User: What surface does this nanobody cover on its target, a DUF4926 domain-containing protein from Rothia?

Target: MQYSLLEVVQLQQDFPNLSLFRGSTGTIVDTYMDPHEAYEVEFCDDRGVTIALLTLRPEQLRSISNL

Starting nanobody: QVQLVETGGGLVQPGGSLRLSCTASGFTISDYYMRWVRQAPGKGLEWLSGIRRHSGLATYADSVKGRFTISRDNAKNTLYLQMNSLQPDDTAVYFCAALKVVDPDDPDDQETKEYWGQGTQVTVSS

Predicted structure:
């Protein structure tokens, strides 16, 4: 697994229909390998309330440490 | 077709406990991010707790951490909130809610969807 549970990551692409954009930060909240490596990433508002939860491939994400 | 029904609310004395239930029909709760939210009289919505669909990771608002426990029973398609050490300012309508996980690579799965129950009243009073 390239990313770990509870790791903070950034989007590498835009999802305009969801109001999410490259650089938006999210948290890995679930991981799985079948049928392929994937992550559930939680995006929250300023109050910490979940506004979107996406299933993403590792190439759609990057580590925060790259900043 | 999709329905969430909360039960288990009622009147309880300060320091007491209640267990809320939320039964889903029309979908499988383990496919969704399930959560509890409350609304006290004259106030806005307050998120309380959520449980992740695969990992089972539970998170809590600071106001309820240590007193409330979220859990689920996938065989009964039911979400629970165990509430302990209740105080008068816990008085509210309690809602369960389900958030659909979006797969952006699926052209049929491009928008966030939420489902909400009708709510159950919890009153903490002497």
């Amino acid at each position: 697994m390239q990313y770990s549970l509870l790791e903070v990551v950034q989007l590498q692409q835009d999802f305009p229909n969801l109001s999410l954009f490259r650089g938006s930060t999210g948290t890995i909240v679930d991981t799985y390998m079948d049928p392929h490596e994937a992550y559930e990433v939680e995006f929250c508002d300023d109050r910490g309330v979940t506004i979107a939860l996406l299933t993403l491939r590792p190439e759609q994400l990057r580590s925060i440490s790259n900043l | 077709q999709v329905q969430l029904v909360e039960t288990g609310g009622g009147l309880v004395q300060p320091g007491g406990s209640l267990r809320l239930s939320c039964t889903a029909s029309g979908f499988t709760i383990s496919d969704y991010y399930m959560r509890w939210v409350r609304q006290a009289p004259g106030k806005g919505l307050e998120w309380l707790s959520g449980i992740r669909r695969h990992s089972g990771l539970a998170t809590y608002a600071d106001s309820v951490k240590g007193r409330f426990t979220i859990s689920r029973d996938n065989a009964k398609n039911t979400l629970y909130l165990q509430m302990n050490s209740l105080q008068p300012d816990d008085t509210a309508v309690y809602f369960c809610a389900a958030l659909k996980v979006v797969d952006p690579d699926d052209p049929d799965d491009q928008e966030t969807k939420e489902y909400w129950g009708q709510g159950t009243q919890v009153t903490v009073s002497s």

Model: It covers mostly strands, which carry the target's hydrophobic V29, A52, L53 and L54 and acidic D30, E40 and E42, along with L18 in a helix and F15 in a loop. Numbering is sequential along each chain and follows no antibody scheme. All structures and binding effects here are computed and would need confirming by experiment. Each round tests swaps on the incumbent, the best design so far.

User: The binder's R52, in CDR2, rests against target V29 and forms a salt bridge with E42. Is R52Y likely to harm binding?

Model: No, it is predicted to help, and it is carried forward. Tyrosine lies against target V29, E42 and L53 and hydrogen-bonds to E42. Elsewhere, binder L99 gains target L53 and binder T112 gains A52, while binder H54 loses a hydrogen bond to D30. The ring probably suits this partly hydrophobic patch while its hydroxyl satisfies the acid.

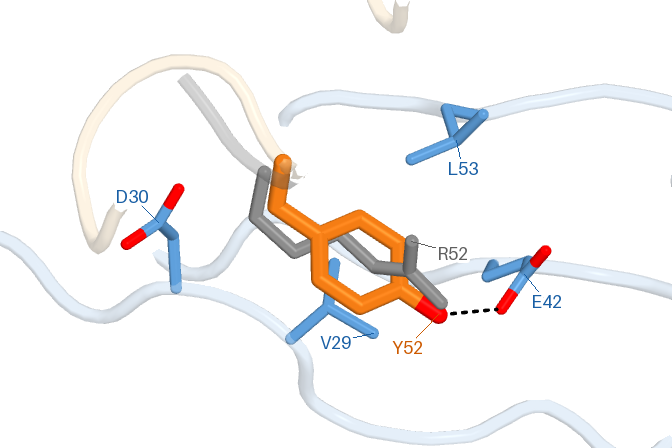
R52Y with the old side chain in gray, the new one in orange, and target V29, D30, E42 and L53 in blue. In every panel, a dashed line is a polar contact in that particular model; some don't hold up in repeat predictions, and the text doesn't count them.

User: Binder S55, also in CDR2, hydrogen-bonds to target D30 and the backbone of V29. Describe the effect of S55N.

Model: Improvement, by prediction, making this the incumbent. Asparagine keeps the bond to target V29 and its own backbone bond to D30, and its side chain now leans on D30. Its extra reach may fit this strand better, although a few contacts elsewhere lapse.

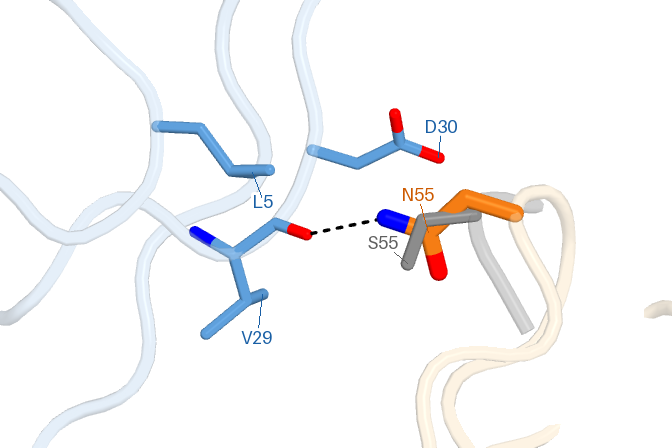
S55N beside target L5, V29 and D30.

User: In CDR3, binder V102 touches target L18 and L54 and pairs its backbone with those of L53 and T55. Verdict on V102I?

Model: Neutral in the predictions, so valine stays. Isoleucine makes the same contacts, suggesting that an extra methyl group fits but adds little.

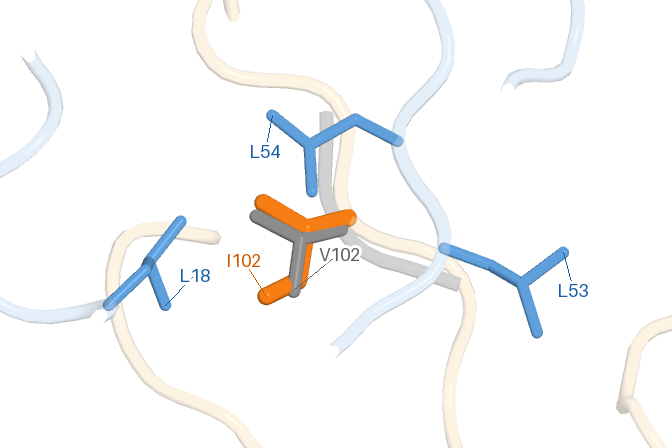
V102I beside target L18, L53 and L54.

User: Binder T112, in CDR3, sits against target A52. Is T112V bad news for binding?

Model: Neither good nor bad, as computed, and threonine stays. Valine only grazes target L18, I51 and A52. It is about the size of threonine, so the hydroxyl appears dispensable.

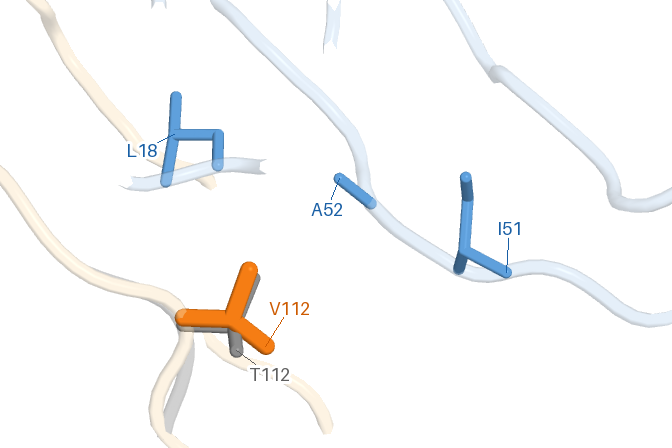
T112V near target L18, I51 and A52.

User: In the incumbent's CDR3, L99 only brushes target T50, A52 and L53, and K100 skims L53. I'm worried L99M+K100S might wreck binding. Should I be?

Model: No, the pair is expected to enhance it, and both swaps join the incumbent. Methionine settles along target T50, I51, A52 and L53, serine hardly meets L53, and binder T112 loosens from A52. A flexible, unbranched chain may follow this surface better, but neither swap is tested alone, so neither can take the credit.

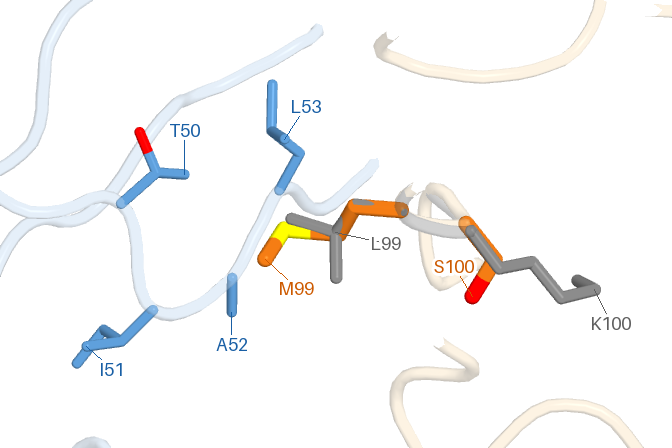
L99M+K100S with target T50, I51, A52 and L53.

User: Binder E111, in CDR3, just reaches target L18. Is E111D likely to be harmful?

Model: No, it is predicted to be neutral, and the incumbent stands. Aspartate gains a hydrogen bond to target N17, but at the rim such a bond may be worth little more than one to water.

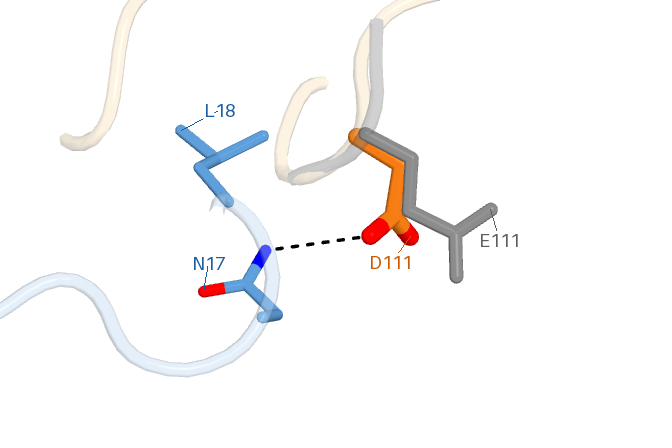
E111D near target N17 and L18.

User: Binder M99 lies along target T50 through L53. A verdict on M99Y?

Model: Decline, in the predictions, so methionine stays. Tyrosine finds no lasting contact with the target, and a new hydrogen bond from binder R35 to target T50 does not compensate. The rigid ring probably cannot follow the strand as methionine does.

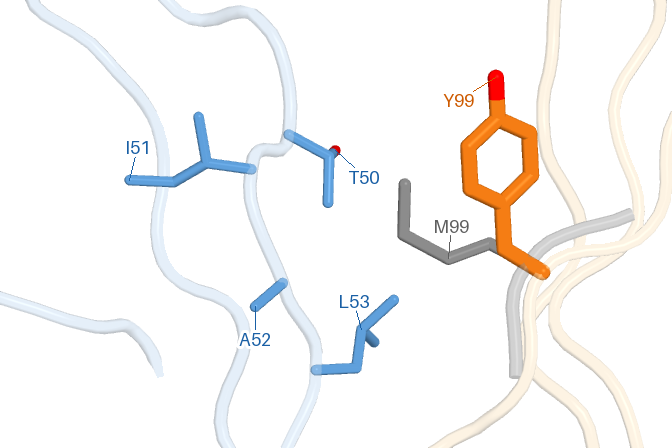
M99Y with target T50, I51, A52 and L53.

User: Binder T112 now only grazes target L18, I51 and A52. Verdict on T112W?

Model: Strongly detrimental, as modelled, and not kept. Tryptophan merely brushes target L18 and I51, while binder Y52 and M99 both lose their contact with target L53. Since valine is tolerated here, bulk that disturbs neighbouring contacts is the likely problem.

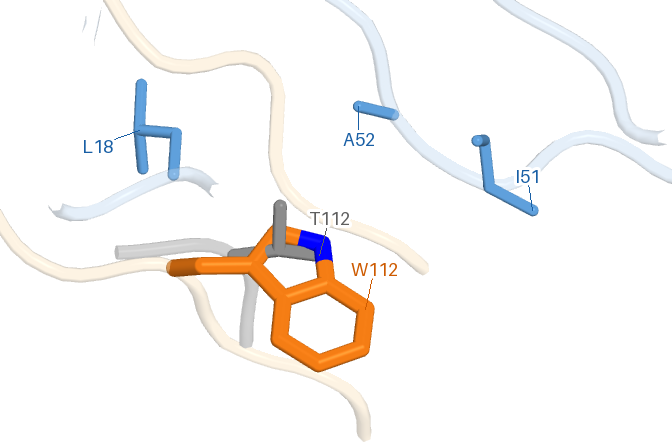
T112W near target L18, I51 and A52.

User: The incumbent's V102 touches target L18 and bonds to the backbones of L53 and T55. Is V102F bad news?

Model: Yes, very bad news for predicted binding, so valine stays. Phenylalanine keeps those contacts and adds target L54, but binder P104 loses L54. The ring may crowd its own loop, so an added contact need not mean a better fit.

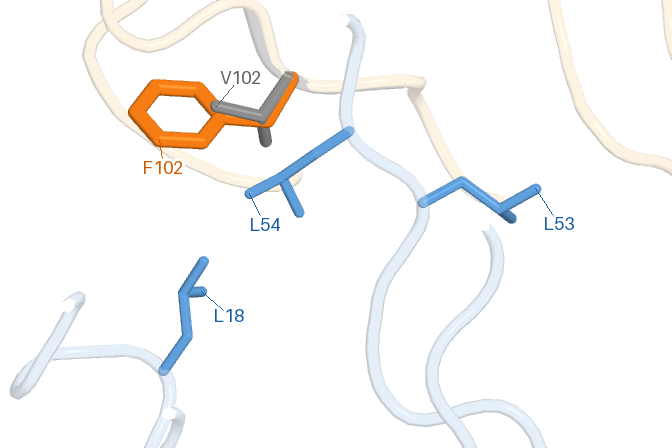
V102F beside target L18, L53 and L54.

User: Binder D103, in CDR3, has only a glancing contact with target T55. Should I worry about D103Q?

Model: No, it seems to leave predicted binding alone, and the incumbent is unchanged. Glutamine rests on target T55, while binder P104 slips off target L54. The two effects may cancel, and the negative charge appears unnecessary.

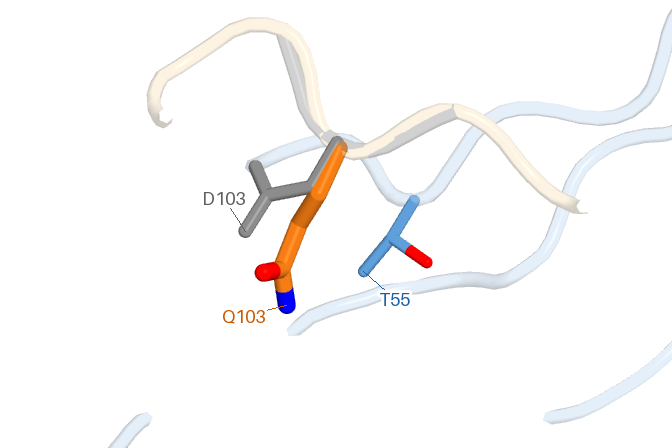
D103Q beside target T55.

User: Binder Y33, in CDR1, covers target T50 and L53, while binder V102 holds L18 and the strand backbone. Is Y33T+V102W likely to be harmful?

Model: Yes, the computed loss is large, and neither swap is kept. Threonine retains target L53 but loses T50. Tryptophan keeps the backbone pairing and reaches target F15, L18 and L54, yet binder Y52 loses L53 and binder M99 loses I51. Crowding at 102 would fit the phenylalanine result, though the missing tyrosine could also contribute.

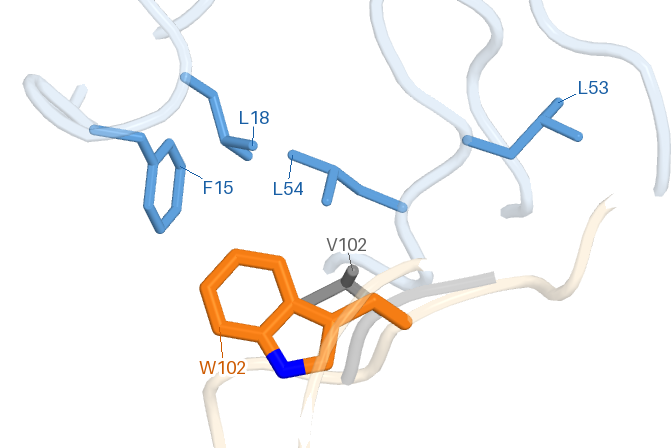
V102W with target F15, L18, L53 and L54.

User: Binder N55 bonds to the backbone of target V29 and leans on D30. Describe N55Q.

Model: Decline, by prediction, so asparagine stays. Glutamine hydrogen-bonds to target D30 but gives up the V29 backbone. The extra methylene probably carries the amide past that partner.

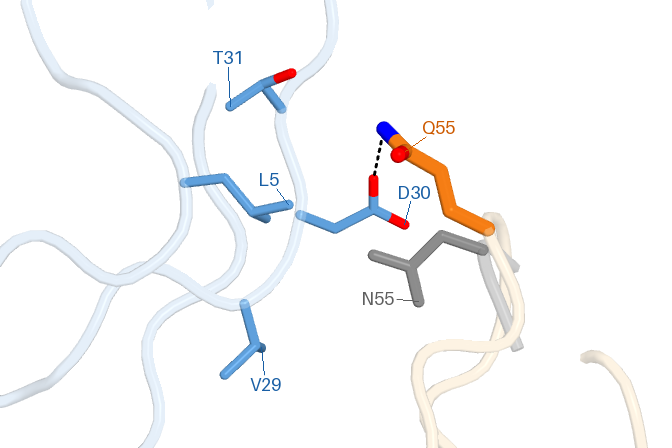
N55Q beside target L5, V29, D30 and T31.

User: Binder S100 scarcely meets target L53. Verdict on S100L?

Model: Detrimental, as computed, and serine stays. Leucine makes no firmer contact. Binder M99 loses target L53, although binder R35 gains a bond to the backbone of target T50. A hydrophobic side chain with little to cover may shift the loop unfavorably.

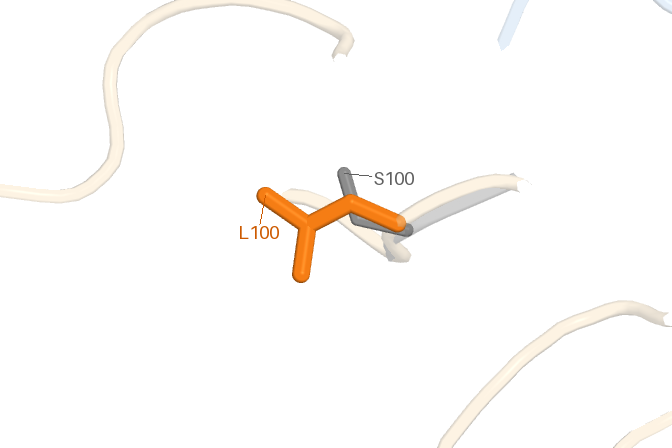
S100L, with no target residue close enough to be drawn.

User: Binder Y52 lies against target V29, E42 and L53 and hydrogen-bonds to E42. Is the reversal, Y52R, bad news?

Model: Yes, predicted binding falls sharply, so tyrosine stays. Arginine keeps target V29 and restores the E42 salt bridge, but both it and binder M99 lose target L53. As in the first round, covering this patch seems to matter more than matching its charge.

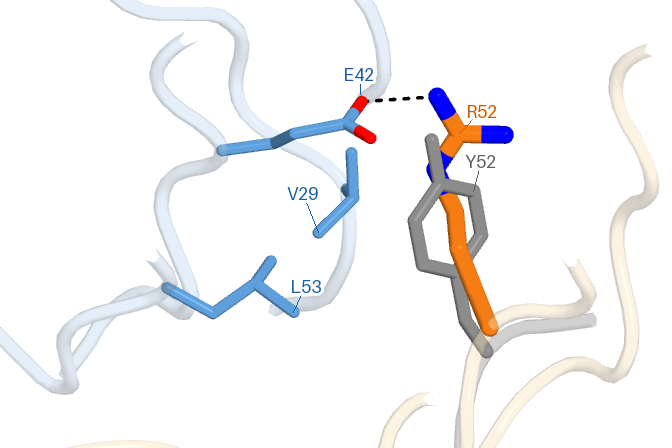
Y52R with target V29, E42 and L53.

User: Y52T replaces that same ring over target V29, E42 and L53. Should I be worried?

Model: Yes, binding is predicted to worsen, though less than with arginine, and the incumbent stands. Threonine reaches only target V29, and binder R53 no longer lies snugly on target E40. Threonine is probably too short to span the patch.

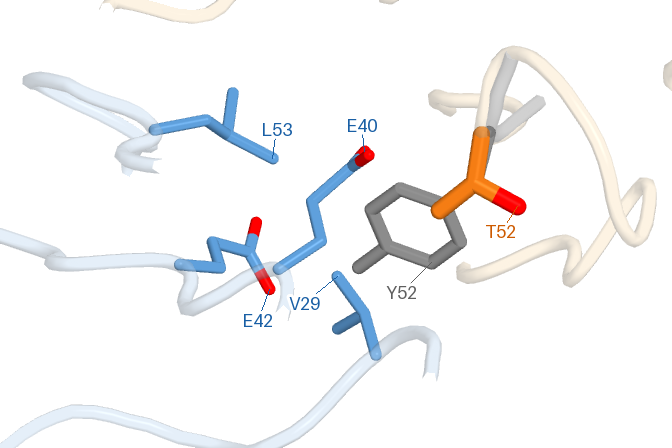
Y52T with target V29, E40, E42 and L53.

User: Binder H54, in CDR2, rests on target Y32 and hydrogen-bonds to it. Is H54R likely to be harmful?

Model: No, it is modelled as neutral, and histidine stays. Arginine touches target D30 and Y32, forms a salt bridge with D30 and bonds to the backbone of T31. The cost of ordering a long, charged chain and stripping its water may offset those gains.

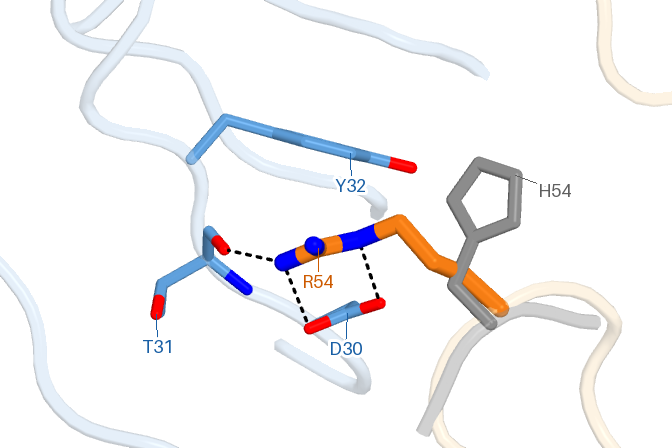
H54R beside target D30, T31 and Y32.

User: And a verdict on H54Y, replacing the same histidine on target Y32?

Model: Unchanged, by prediction, so the incumbent holds. Tyrosine still touches target Y32 but lacks the hydrogen bond. All three side chains reach that ring, which may be enough here.

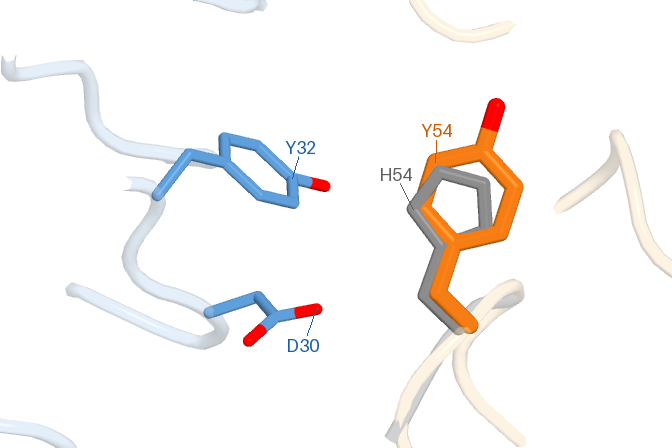
H54Y beside target D30 and Y32.

User: Back to binder N55, with its bond to the target's V29 backbone and its contact with D30. Verdict on N55T?

Model: Detrimental in the predictions, and not kept. Threonine stays against target D30 but loses the V29 bond. Glutamine shares that loss, which suggests the bond matters.

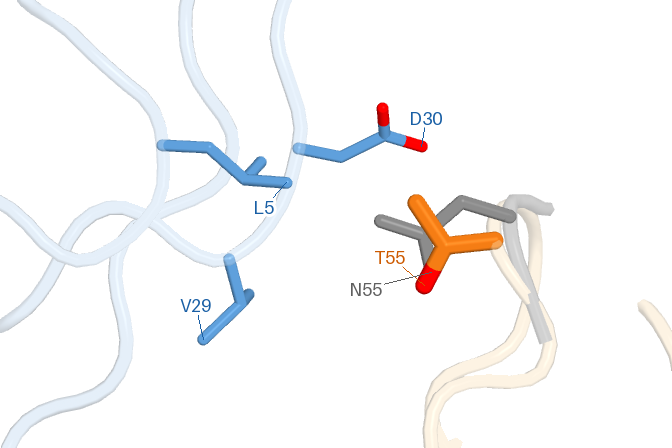
N55T beside target L5, V29 and D30.

User: Binder V102 holds target L18 and the L53 and T55 backbones, and binder T112 grazes L18, I51 and A52. Is V102F+T112V bad news?

Model: Yes, binding is expected to weaken, and the incumbent stays. Phenylalanine keeps the backbone pairing and touches target F15, L18 and L54, while valine skims L18 and A52. Binder P104 again loses target L54, and binder R53 loses its bond to target T55. The drop is smaller than for V102F alone, so valine may ease the crowding, though the contacts do not show how.

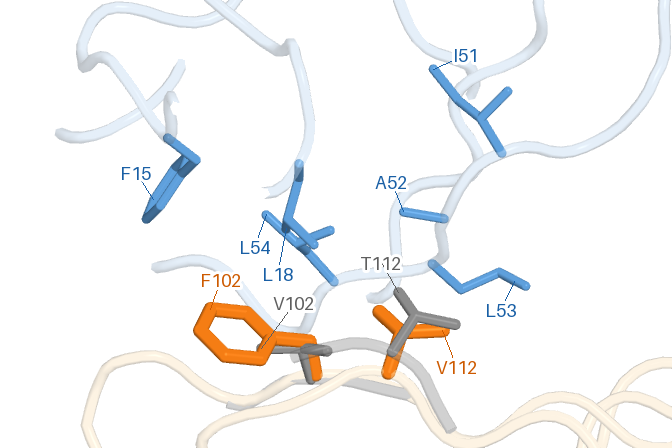
V102F+T112V with target F15, L18, I51, A52, L53 and L54.

User: Which design ranks best overall?

Model: The one carrying R52Y+S55N+L99M+K100S. Its predicted binding is far better than the starting design's, and its interface is modelled with confidence.

Final nanobody: QVQLVETGGGLVQPGGSLRLSCTASGFTISDYYMRWVRQAPGKGLEWLSGIYRHNGLATYADSVKGRFTISRDNAKNTLYLQMNSLQPDDTAVYFCAAMSVVDPDDPDDQETKEYWGQGTQVTVSS

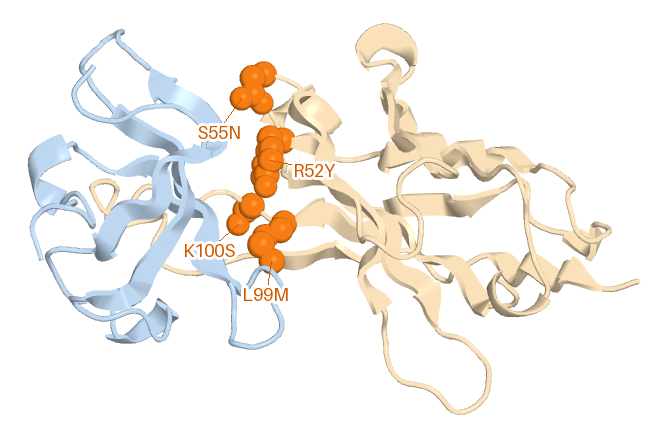
The whole final complex, with the target in pale blue, the binder in pale orange and the side chains that differ from the start as orange spheres.

User: What does this target want from a binder?

Model: The predictions favor close hydrophobic cover of the target from T50 to L56. Binder Y33, a flexible M99, V101 and P104 supply it, while a compact valine or isoleucine at 102 pairs with the strand backbone. Serine ranks above leucine at 100.

In CDR2, they favor tyrosine at 52, spanning target V29, E42 and L53, and asparagine at 55, reaching the V29 backbone. Salt bridges from binder R53 to target E40 and from binder D105 to target R57 complete the interface, though no round tests them. Binder positions 54, 103 and 111 accept the swaps tried without gaining from extra contacts.

In the binder, the predictions argue against aromatic bulk at 99, 102 and 112, arginine or threonine at 52, and side chains at 55 that give up the bond to the target's backbone.